# Design review: a minibinder against a Sporosarcina YtkA-like protein

A methionine at the start of a β-strand marked the centre of this site on the YtkA-like domain-containing protein from Sporosarcina. Beside it ran a proline-rich loop carrying acidic side chains. The binder was a 67-residue miniprotein.

Target sequence: MKRFGMLVMSTAMITALAGCGQKEEVPTEAALPEPIEVELTVPEQANANEPVTLTTLVTQGDEKVEDASEVEYEIWEEGKKEDSIHVETTNDKEGIYSAETTFETDGMYHVQVHVTARDMHVMPEKQIQIGESAQHSDGHESAQEGQHNEHSHGAEGLSLHFVQPKDATATAETELMTHAQLEGTALENTQVRYEVIDADKKTKWVDTDETKPGEYTGKYQFPKAGSYQVIIHVENEDIHEHEEYTVEVK

Starting binder sequence: GPFITQDGDEVTIEFPHDGNTYTFEMPVALFDPAGGGVEGESEEERRRRLQRLFEQFLELYRRRLSQ

Structure prediction before any mutation:
Amino acid sequence: MKRFGMLVMSTAMITALAGCGQKEEVPTEAALPEPIEVELTVPEQANANEPVTLTTLVTQGDEKVEDASEVEYEIWEEGKKEDSIHVETTNDKEGIYSAETTFETDGMYHVQVHVTARDMHVMPEKQIQIGESAQHSDGHESAQEGQHNEHSHGAEGLSLHFVQPKDATATAETELMTHAQLEGTALENTQVRYEVIDADKKTKWVDTDETKPGEYTGKYQFPKAGSYQVIIHVENEDIHEHEEYTVEVK
Amino acid sequence: GPFITQDGDEVTIEFPHDGNTYTFEMPVALFDPAGGGVEGESEEERRRRLQRLFEQFLELYRRRLSQ
Repeated sequence: MKRFGMLVMSTAMITALAGCGQKEEVPTEAALPEPIEVELTVPEQANANEPVTLTTLVTQGDEKVEDASEVEYEIWEEGKKEDSIHVETTNDKEGIYSAETTFETDGMYHVQVHVTARDMHVMPEKQIQIGESAQHSDGHESAQEGQHNEHSHGAEGLSLHFVQPKDATATAETELMTHAQLEGTALENTQVRYEVIDADKKTKWVDTDETKPGEYTGKYQFPKAGSYQVIIHVENEDIHEHEEYTVEVK
Repeated sequence: GPFITQDGDEVTIEFPHDGNTYTFEMPVALFDPAGGGVEGESEEERRRRLQRLFEQFLELYRRRLSQ
């Protein structure tokens, strides 16, 4: 038993609990929206050309959410998200939405369900292996290549998320943005710079502004099309880290 | 690692759980109904207060997933 309708007047509580709580403050749970919970079920493996059942359970507290305004699967092969397909679900009642689909070729696929209900849009994603080996034959796939270390970092608890610029185009101004967090909290007031290296190994530095807590934005005009290495440098009194990404410019 | 970002009137929460990635997109108004902030609150103070509510929501959800 982890929750009952107990009122906690002033203390933030992550879950409701049975029993007595603090009395003198507004309960934090009452200040939070009740989340919808989305349970996506996808088999870990299947064979090509065999039916695969995808199932999604949508709940809110004890309620089975039968009136979601959107429940739809987006499916794409690893590295080919721009070719994704969309699969409509049937409303099976009891908060269950499902679809049956087939995969025509072996490989690693992503299945993301888009659920909209109760003013929330929730998009859990899982992978399914079709066939016996979806070899990342070359751990060099663009998605893996851009993440040399899975956003892992030298500083304990530092988390960096570089937002790949959409449609980066030579001579147009491109926005470079990174989200930085330390142990799940926005990393504020930190020097973040981009080191942009072209194919000729020429380097340009791009300064950033913290546009929101933990959000560091710089602007750069790439002079020509090509593949660029972009190194994020994060530096303050306690942190001296960098991470490398690749940006393709058209 | 988990990420919480705010872009205008929308908040996005993204976190890994059990080998998968969860993403939420929600209107900020769910955390600040009626639009009344705290009287005398600066825009920066309001942003920090909302950020703490977003963090509390993330923690609530992660606990429920672990049950």

All structures here were generated by modelling, and the effects on binding were predicted from those models rather than measured.

In the starting complex, target M120 lay against binder M26, L30 and F57. The binder's third strand paired with target H121 to E125, while its helix covered the target loop around P35. Each variant was compared with the reference, meaning the best design up to that point.

## 1. P2->I

P2->I was predicted to be neutral. The binder's proline had only grazed target Q181, and in a shifted pose the isoleucine merely brushed target H242. Neither offered much packing, and the starting design remained the reference.

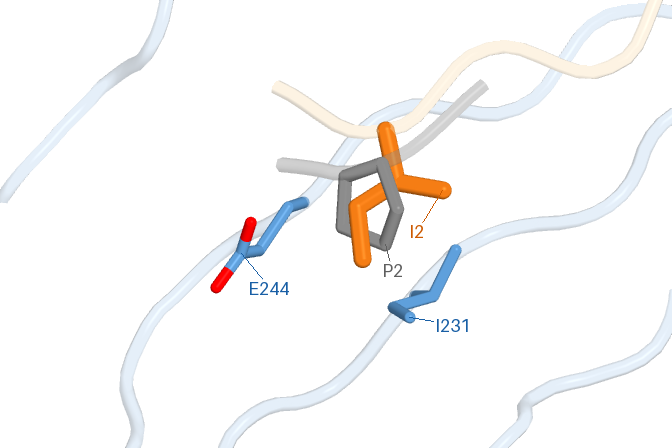
P2->I with the old binder overlaid on the new pose, showing the old side chain in gray, the new in orange, and target I231 and E244 in blue. Here and below, any dashes link polar atoms that lie close in one sampled model; some don't hold up in repeat predictions, and the text doesn't count them.

## 2. T23->D and R47->E

T23->D with R47->E left predicted binding about the same. Aspartate kept threonine's packing and backbone hydrogen bond with target M123, consistent with strand pairing being a main-chain interaction. On the binder helix, glutamate gave up only a faint contact with target P213.

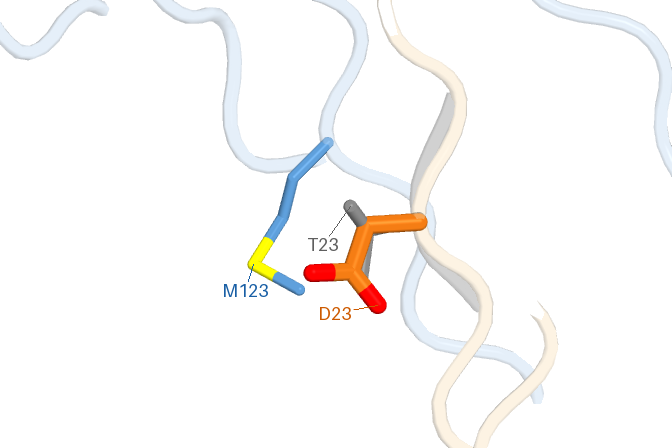
T23->D beside target M123.

## 3. Q6->Y and L60->M

The variant carrying Q6->Y and L60->M was predicted to bind about as tightly as the reference. Binder position 6 lost its backbone hydrogen bond to target K212. The flexible methionine kept leucine's hydrophobic contact with target P35 and also reached L32. The changes may have been minor or may have offset each other.

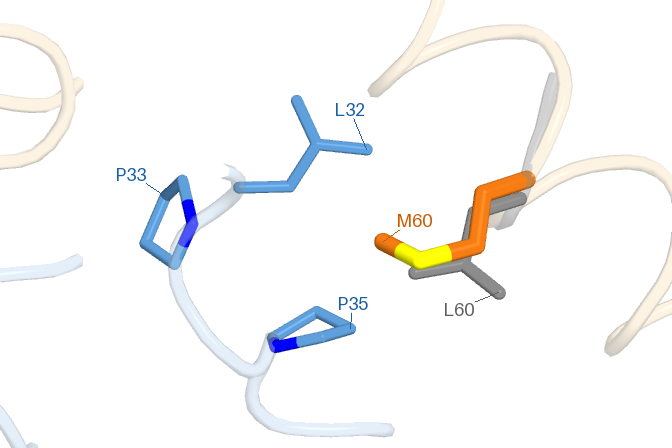
L60->M with target L32, P33 and P35, the old binder overlaid on the new pose.

## 4. F3->L

F3->L was expected neither to help nor to hurt. Phenylalanine had rested against target S159, L160, H161 and H179, whereas leucine found no lasting partner as the binder moved. That aromatic patch apparently contributed little in this design.

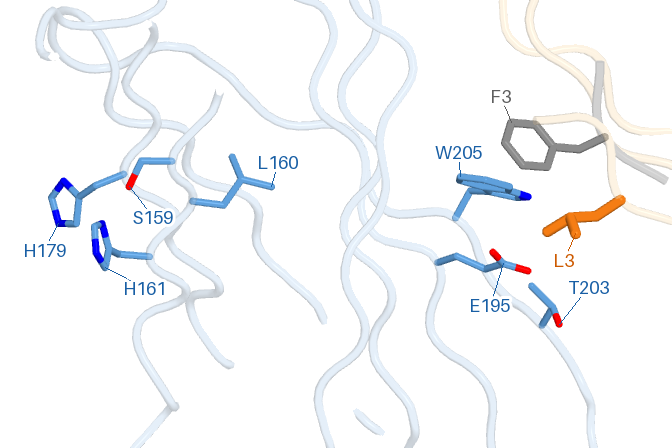
F3->L with target S159, L160, H161, H179 and nearby residues.

## 5. E14->Q and R64->Y

With E14->Q and R64->Y, predicted binding was weaker. Binder R64 had formed salt bridges with target E34 and E37, but tyrosine kept only the packing against P35. Binder position 14 lost a marginal contact with target H161. Losing all polar contact between position 64 and the acidic pair was a plausible cause, despite a new salt bridge from binder R63 to target E29, but neither substitution was tested alone.

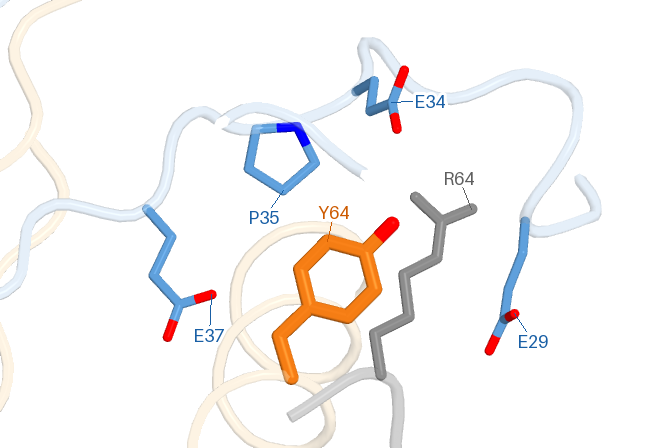
R64->Y among target E29, E34, P35 and E37.

## 6. G1->T and F3->T

Together, G1->T and F3->T were predicted to be neutral. Neither threonine engaged the target consistently, so glycine's light touch on target S159 disappeared along with the phenylalanine's packing. The ring again seemed dispensable.

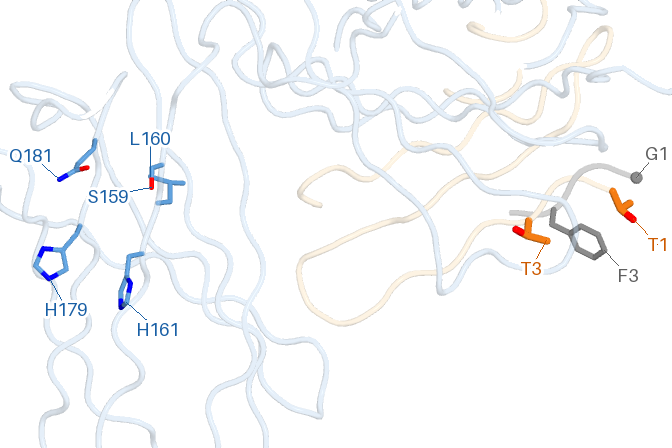
F3->T and G1->T with target S159, L160, H161, H179 and Q181.

## 7. F31->W

F31->W was predicted to be deleterious. From a binder loop, phenylalanine had nestled against target L32 and P33. The tryptophan variant could not be placed reliably, so its contacts were unknown, although the larger ring may have fitted this spot poorly.

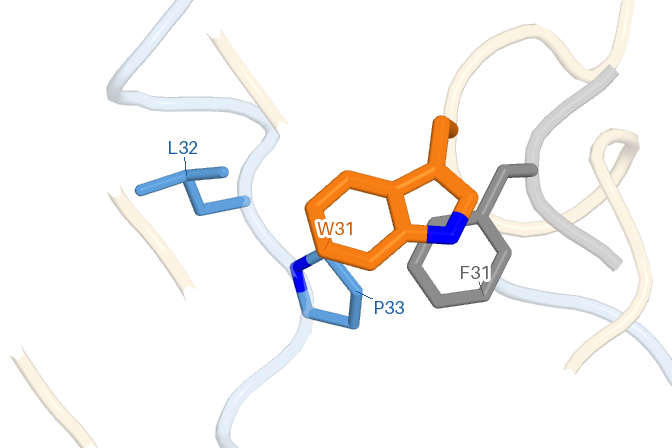
F31->W beside target L32 and P33.

## 8. M26->W and Y61->I

Combining M26->W with Y61->I made predicted binding far weaker. Binder M26 had lain against target M120, while binder Y61 had packed against target P35 and E37 and hydrogen-bonded to the backbone of I36 and V38. Isoleucine's side chain cannot make such bonds, and tryptophan may have crowded the centre of the site. No dependable pose emerged, and the two effects could not be separated.

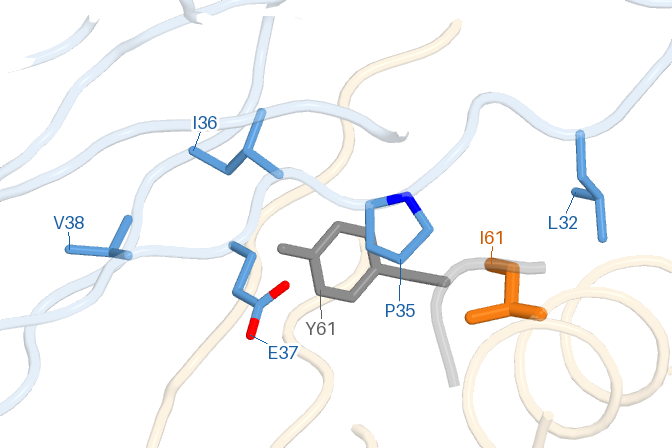
Y61->I with target L32, P35, I36, E37 and V38.

## 9. G1->N and Q56->Y

G1->N plus Q56->Y made little difference to predicted binding. On the binder helix, tyrosine kept glutamine's contact with target L32 and extended along V26, P27, T28 and E29, while asparagine found no stable partner. The contacts did not explain why the wider footprint brought no gain.

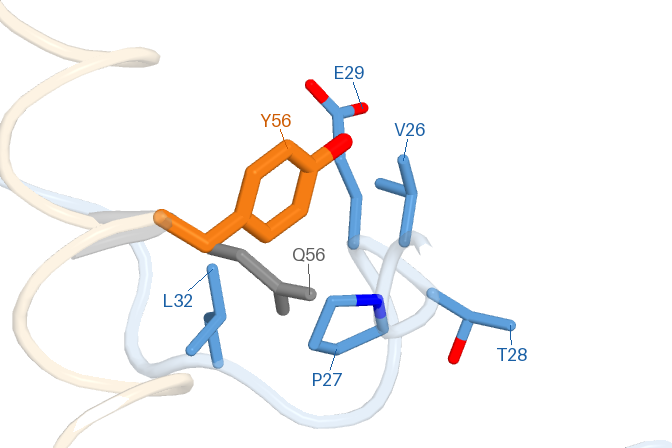
Q56->Y with target V26 to E29 and L32, the old binder superposed on the new pose.

## 10. F24->V and G37->D

The variant with F24->V and G37->D was predicted to bind far more tightly. In the pairing strand, valine met target V122 just as phenylalanine had, and binder loop position 37 made no regular target contact before or after. The binder resettled: its Y22 reached target V122, and its L65 replaced its Y61 against target E37.

Valine is small and favors β-strands, so it may have let the paired strands seat better, while aspartate could have altered the loop's shape. Neither could be credited alone, and both were carried forward in the new reference.

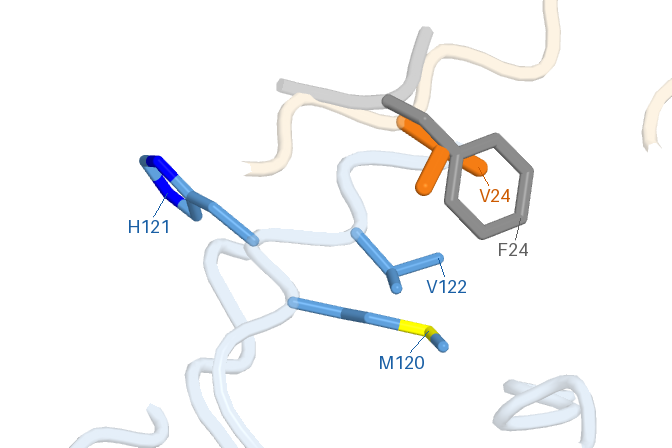
F24->V with target M120, H121 and V122, the old binder overlaid on the new pose.

## 11. I4->R and Q56->S

I4->R with Q56->S was expected to hurt. The short serine scarcely reached target L32, against which glutamine had packed. Binder position 4 had no consistent target partner in either form, though arginine might have disturbed the binder's own sheet. Either could have accounted for the loss.

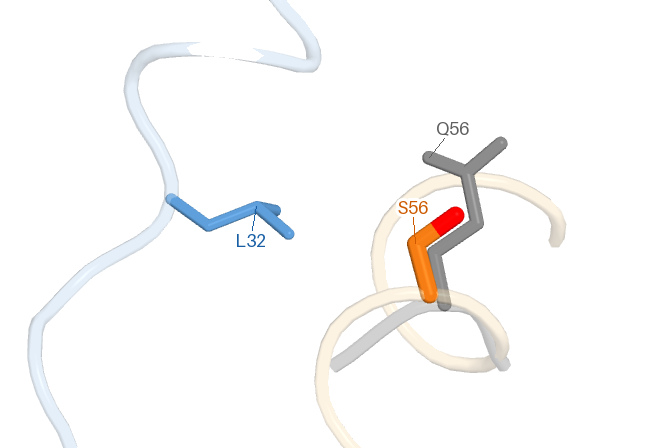
Q56->S beside target L32, the old binder superposed on the new pose.

## 12. F31->D

F31->D was predicted to be strongly deleterious. It replaced the ring that had covered target L32 and P33 with a small carboxylate, and the complex could no longer be modelled with confidence. A charge was probably a poor match for that nonpolar surface.

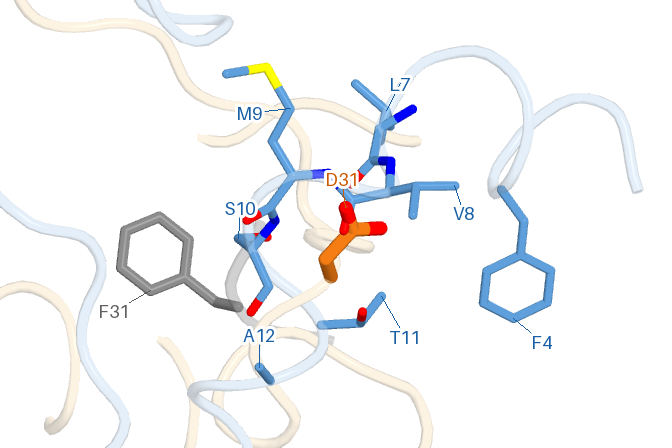
F31->D with the variant laid onto the earlier design's pose, showing target F4 and L7 to A12.

## 13. E14->S and G40->D

Predicted binding was essentially unchanged by E14->S and G40->D. These binder positions, in the second strand and a loop, lacked persistent target contacts in both designs, which probably explained their tolerance.

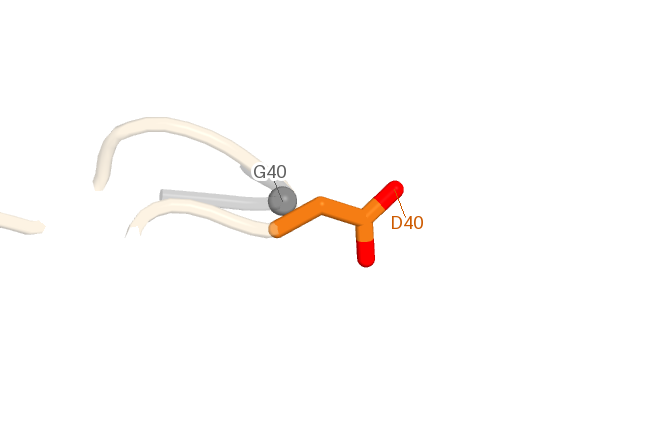
G40->D with the old binder overlaid on the new pose and no target residue near enough to draw.

## 14. N20->T

N20->T was predicted to be beneficial. Early in the pairing strand, asparagine had contacted target E125 and K126, whereas threonine lay against P124 and K126. Its methyl group may have suited the proline ring, and its branching the strand.

As the pose adjusted, binder G1 gained a backbone hydrogen bond with target L158, binder P2 met target G157, and binder R64 formed a salt bridge with target E37. Some contacts were lost, including those of binder Y22 with target V38 and V122. This variant became the reference.

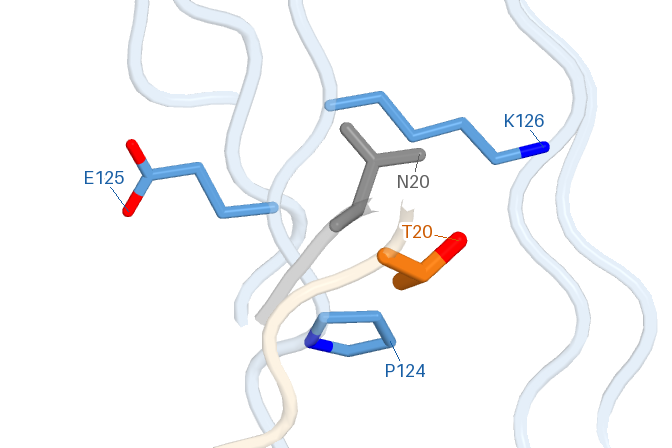
N20->T with target P124, E125 and K126, the old binder superposed on the new pose.

## 15. R64->N

R64->N was predicted to be neutral. The salt bridges to target E34 and E37 disappeared, but asparagine still packed against E37 and hydrogen-bonded to it. Alongside variant 5, this suggested that a polar contact could suffice without a positive charge. The reference kept its arginine.

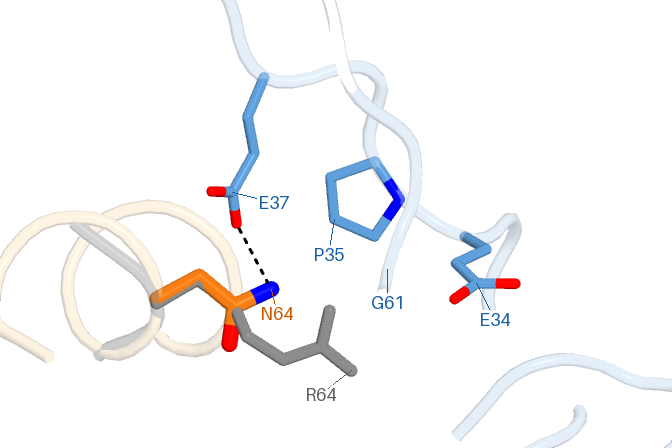
R64->N among target E34, P35, E37 and G61.

## 16. F31->D and L58->F

With F31->D and L58->F, the binder was predicted to bind far more weakly. Aspartate lost the contacts with target L32 and P33, binder position 58 stayed out of the interface, and the binder's N-terminus let go of target G157, L158 and E183. Given variant 12, F31->D was probably enough to explain the drop.

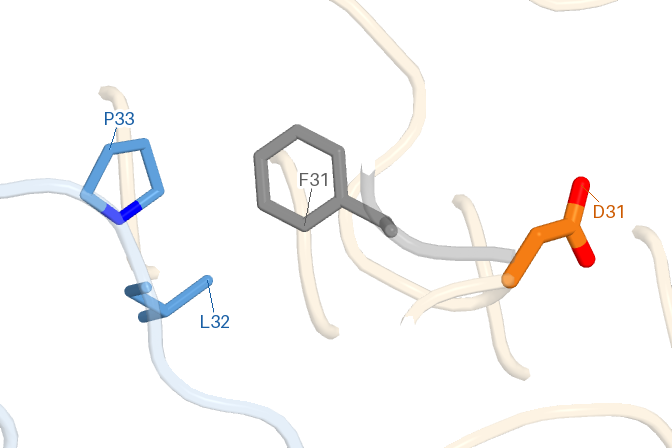
F31->D beside target L32 and P33.

## 17. Y22->F and L60->F

Y22->F together with L60->F was expected to hurt. Binder F22 kept target P124 and added V122, while binder F60 kept target P35 but exchanged L32 for E37. In the altered pose, binder T20 gained contacts with target E125 and Q127, but the N-terminus lost target G157, L158 and E183. That trade may have been unfavorable, though it could not be assigned to either substitution.

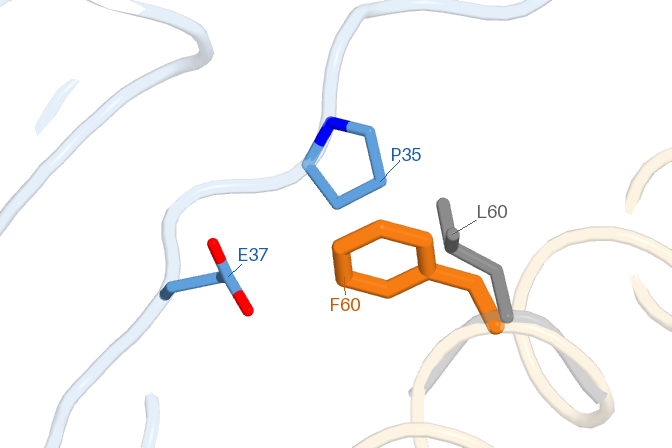
L60->F with target P35 and E37, the old binder overlaid on the new pose.

## The final design and what the target wants

The best design was variant 14, carrying N20->T, F24->V and G37->D. Its predicted binding was far stronger than that of the start, and its interface was modelled with confidence.

Final binder sequence: GPFITQDGDEVTIEFPHDGTTYTVEMPVALFDPAGGDVEGESEEERRRRLQRLFEQFLELYRRRLSQ

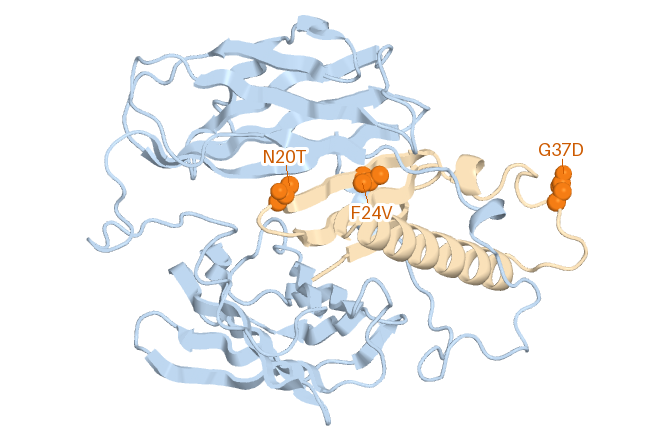
The final complex, with the target in pale blue, the binder in pale orange and side chains differing from the start as orange spheres.

The predictions favored a binder that paired the backbone of its positions 21, 23 and 25 with target E125, M123 and H121. Compact β-branched side chains suited that strand: threonine at 20 and valine at 24, the latter tested only alongside aspartate at 37.

Binder M26, L30, F31, F57 and L60 formed the hydrophobic cover over target L32, P33, P35 and M120. Phenylalanine at 31 was the clearest preference, as both tryptophan and aspartate weakened predicted binding. On the helix, the models favored keeping tyrosine at 61 for its bond to the target backbone, a side chain at 56 long enough to reach target L32, an aliphatic residue or methionine at 60, and a polar partner for target E37 at 64. That evidence came mostly from paired substitutions, as did the cautions against arginine at 4, phenylalanine at 22 and tryptophan at 26. Binder positions 1 to 3 tolerated change in the starting design, but extra contacts alone did not ensure tighter predicted binding, and the plainest thing to avoid was acidic charge or added bulk at position 31.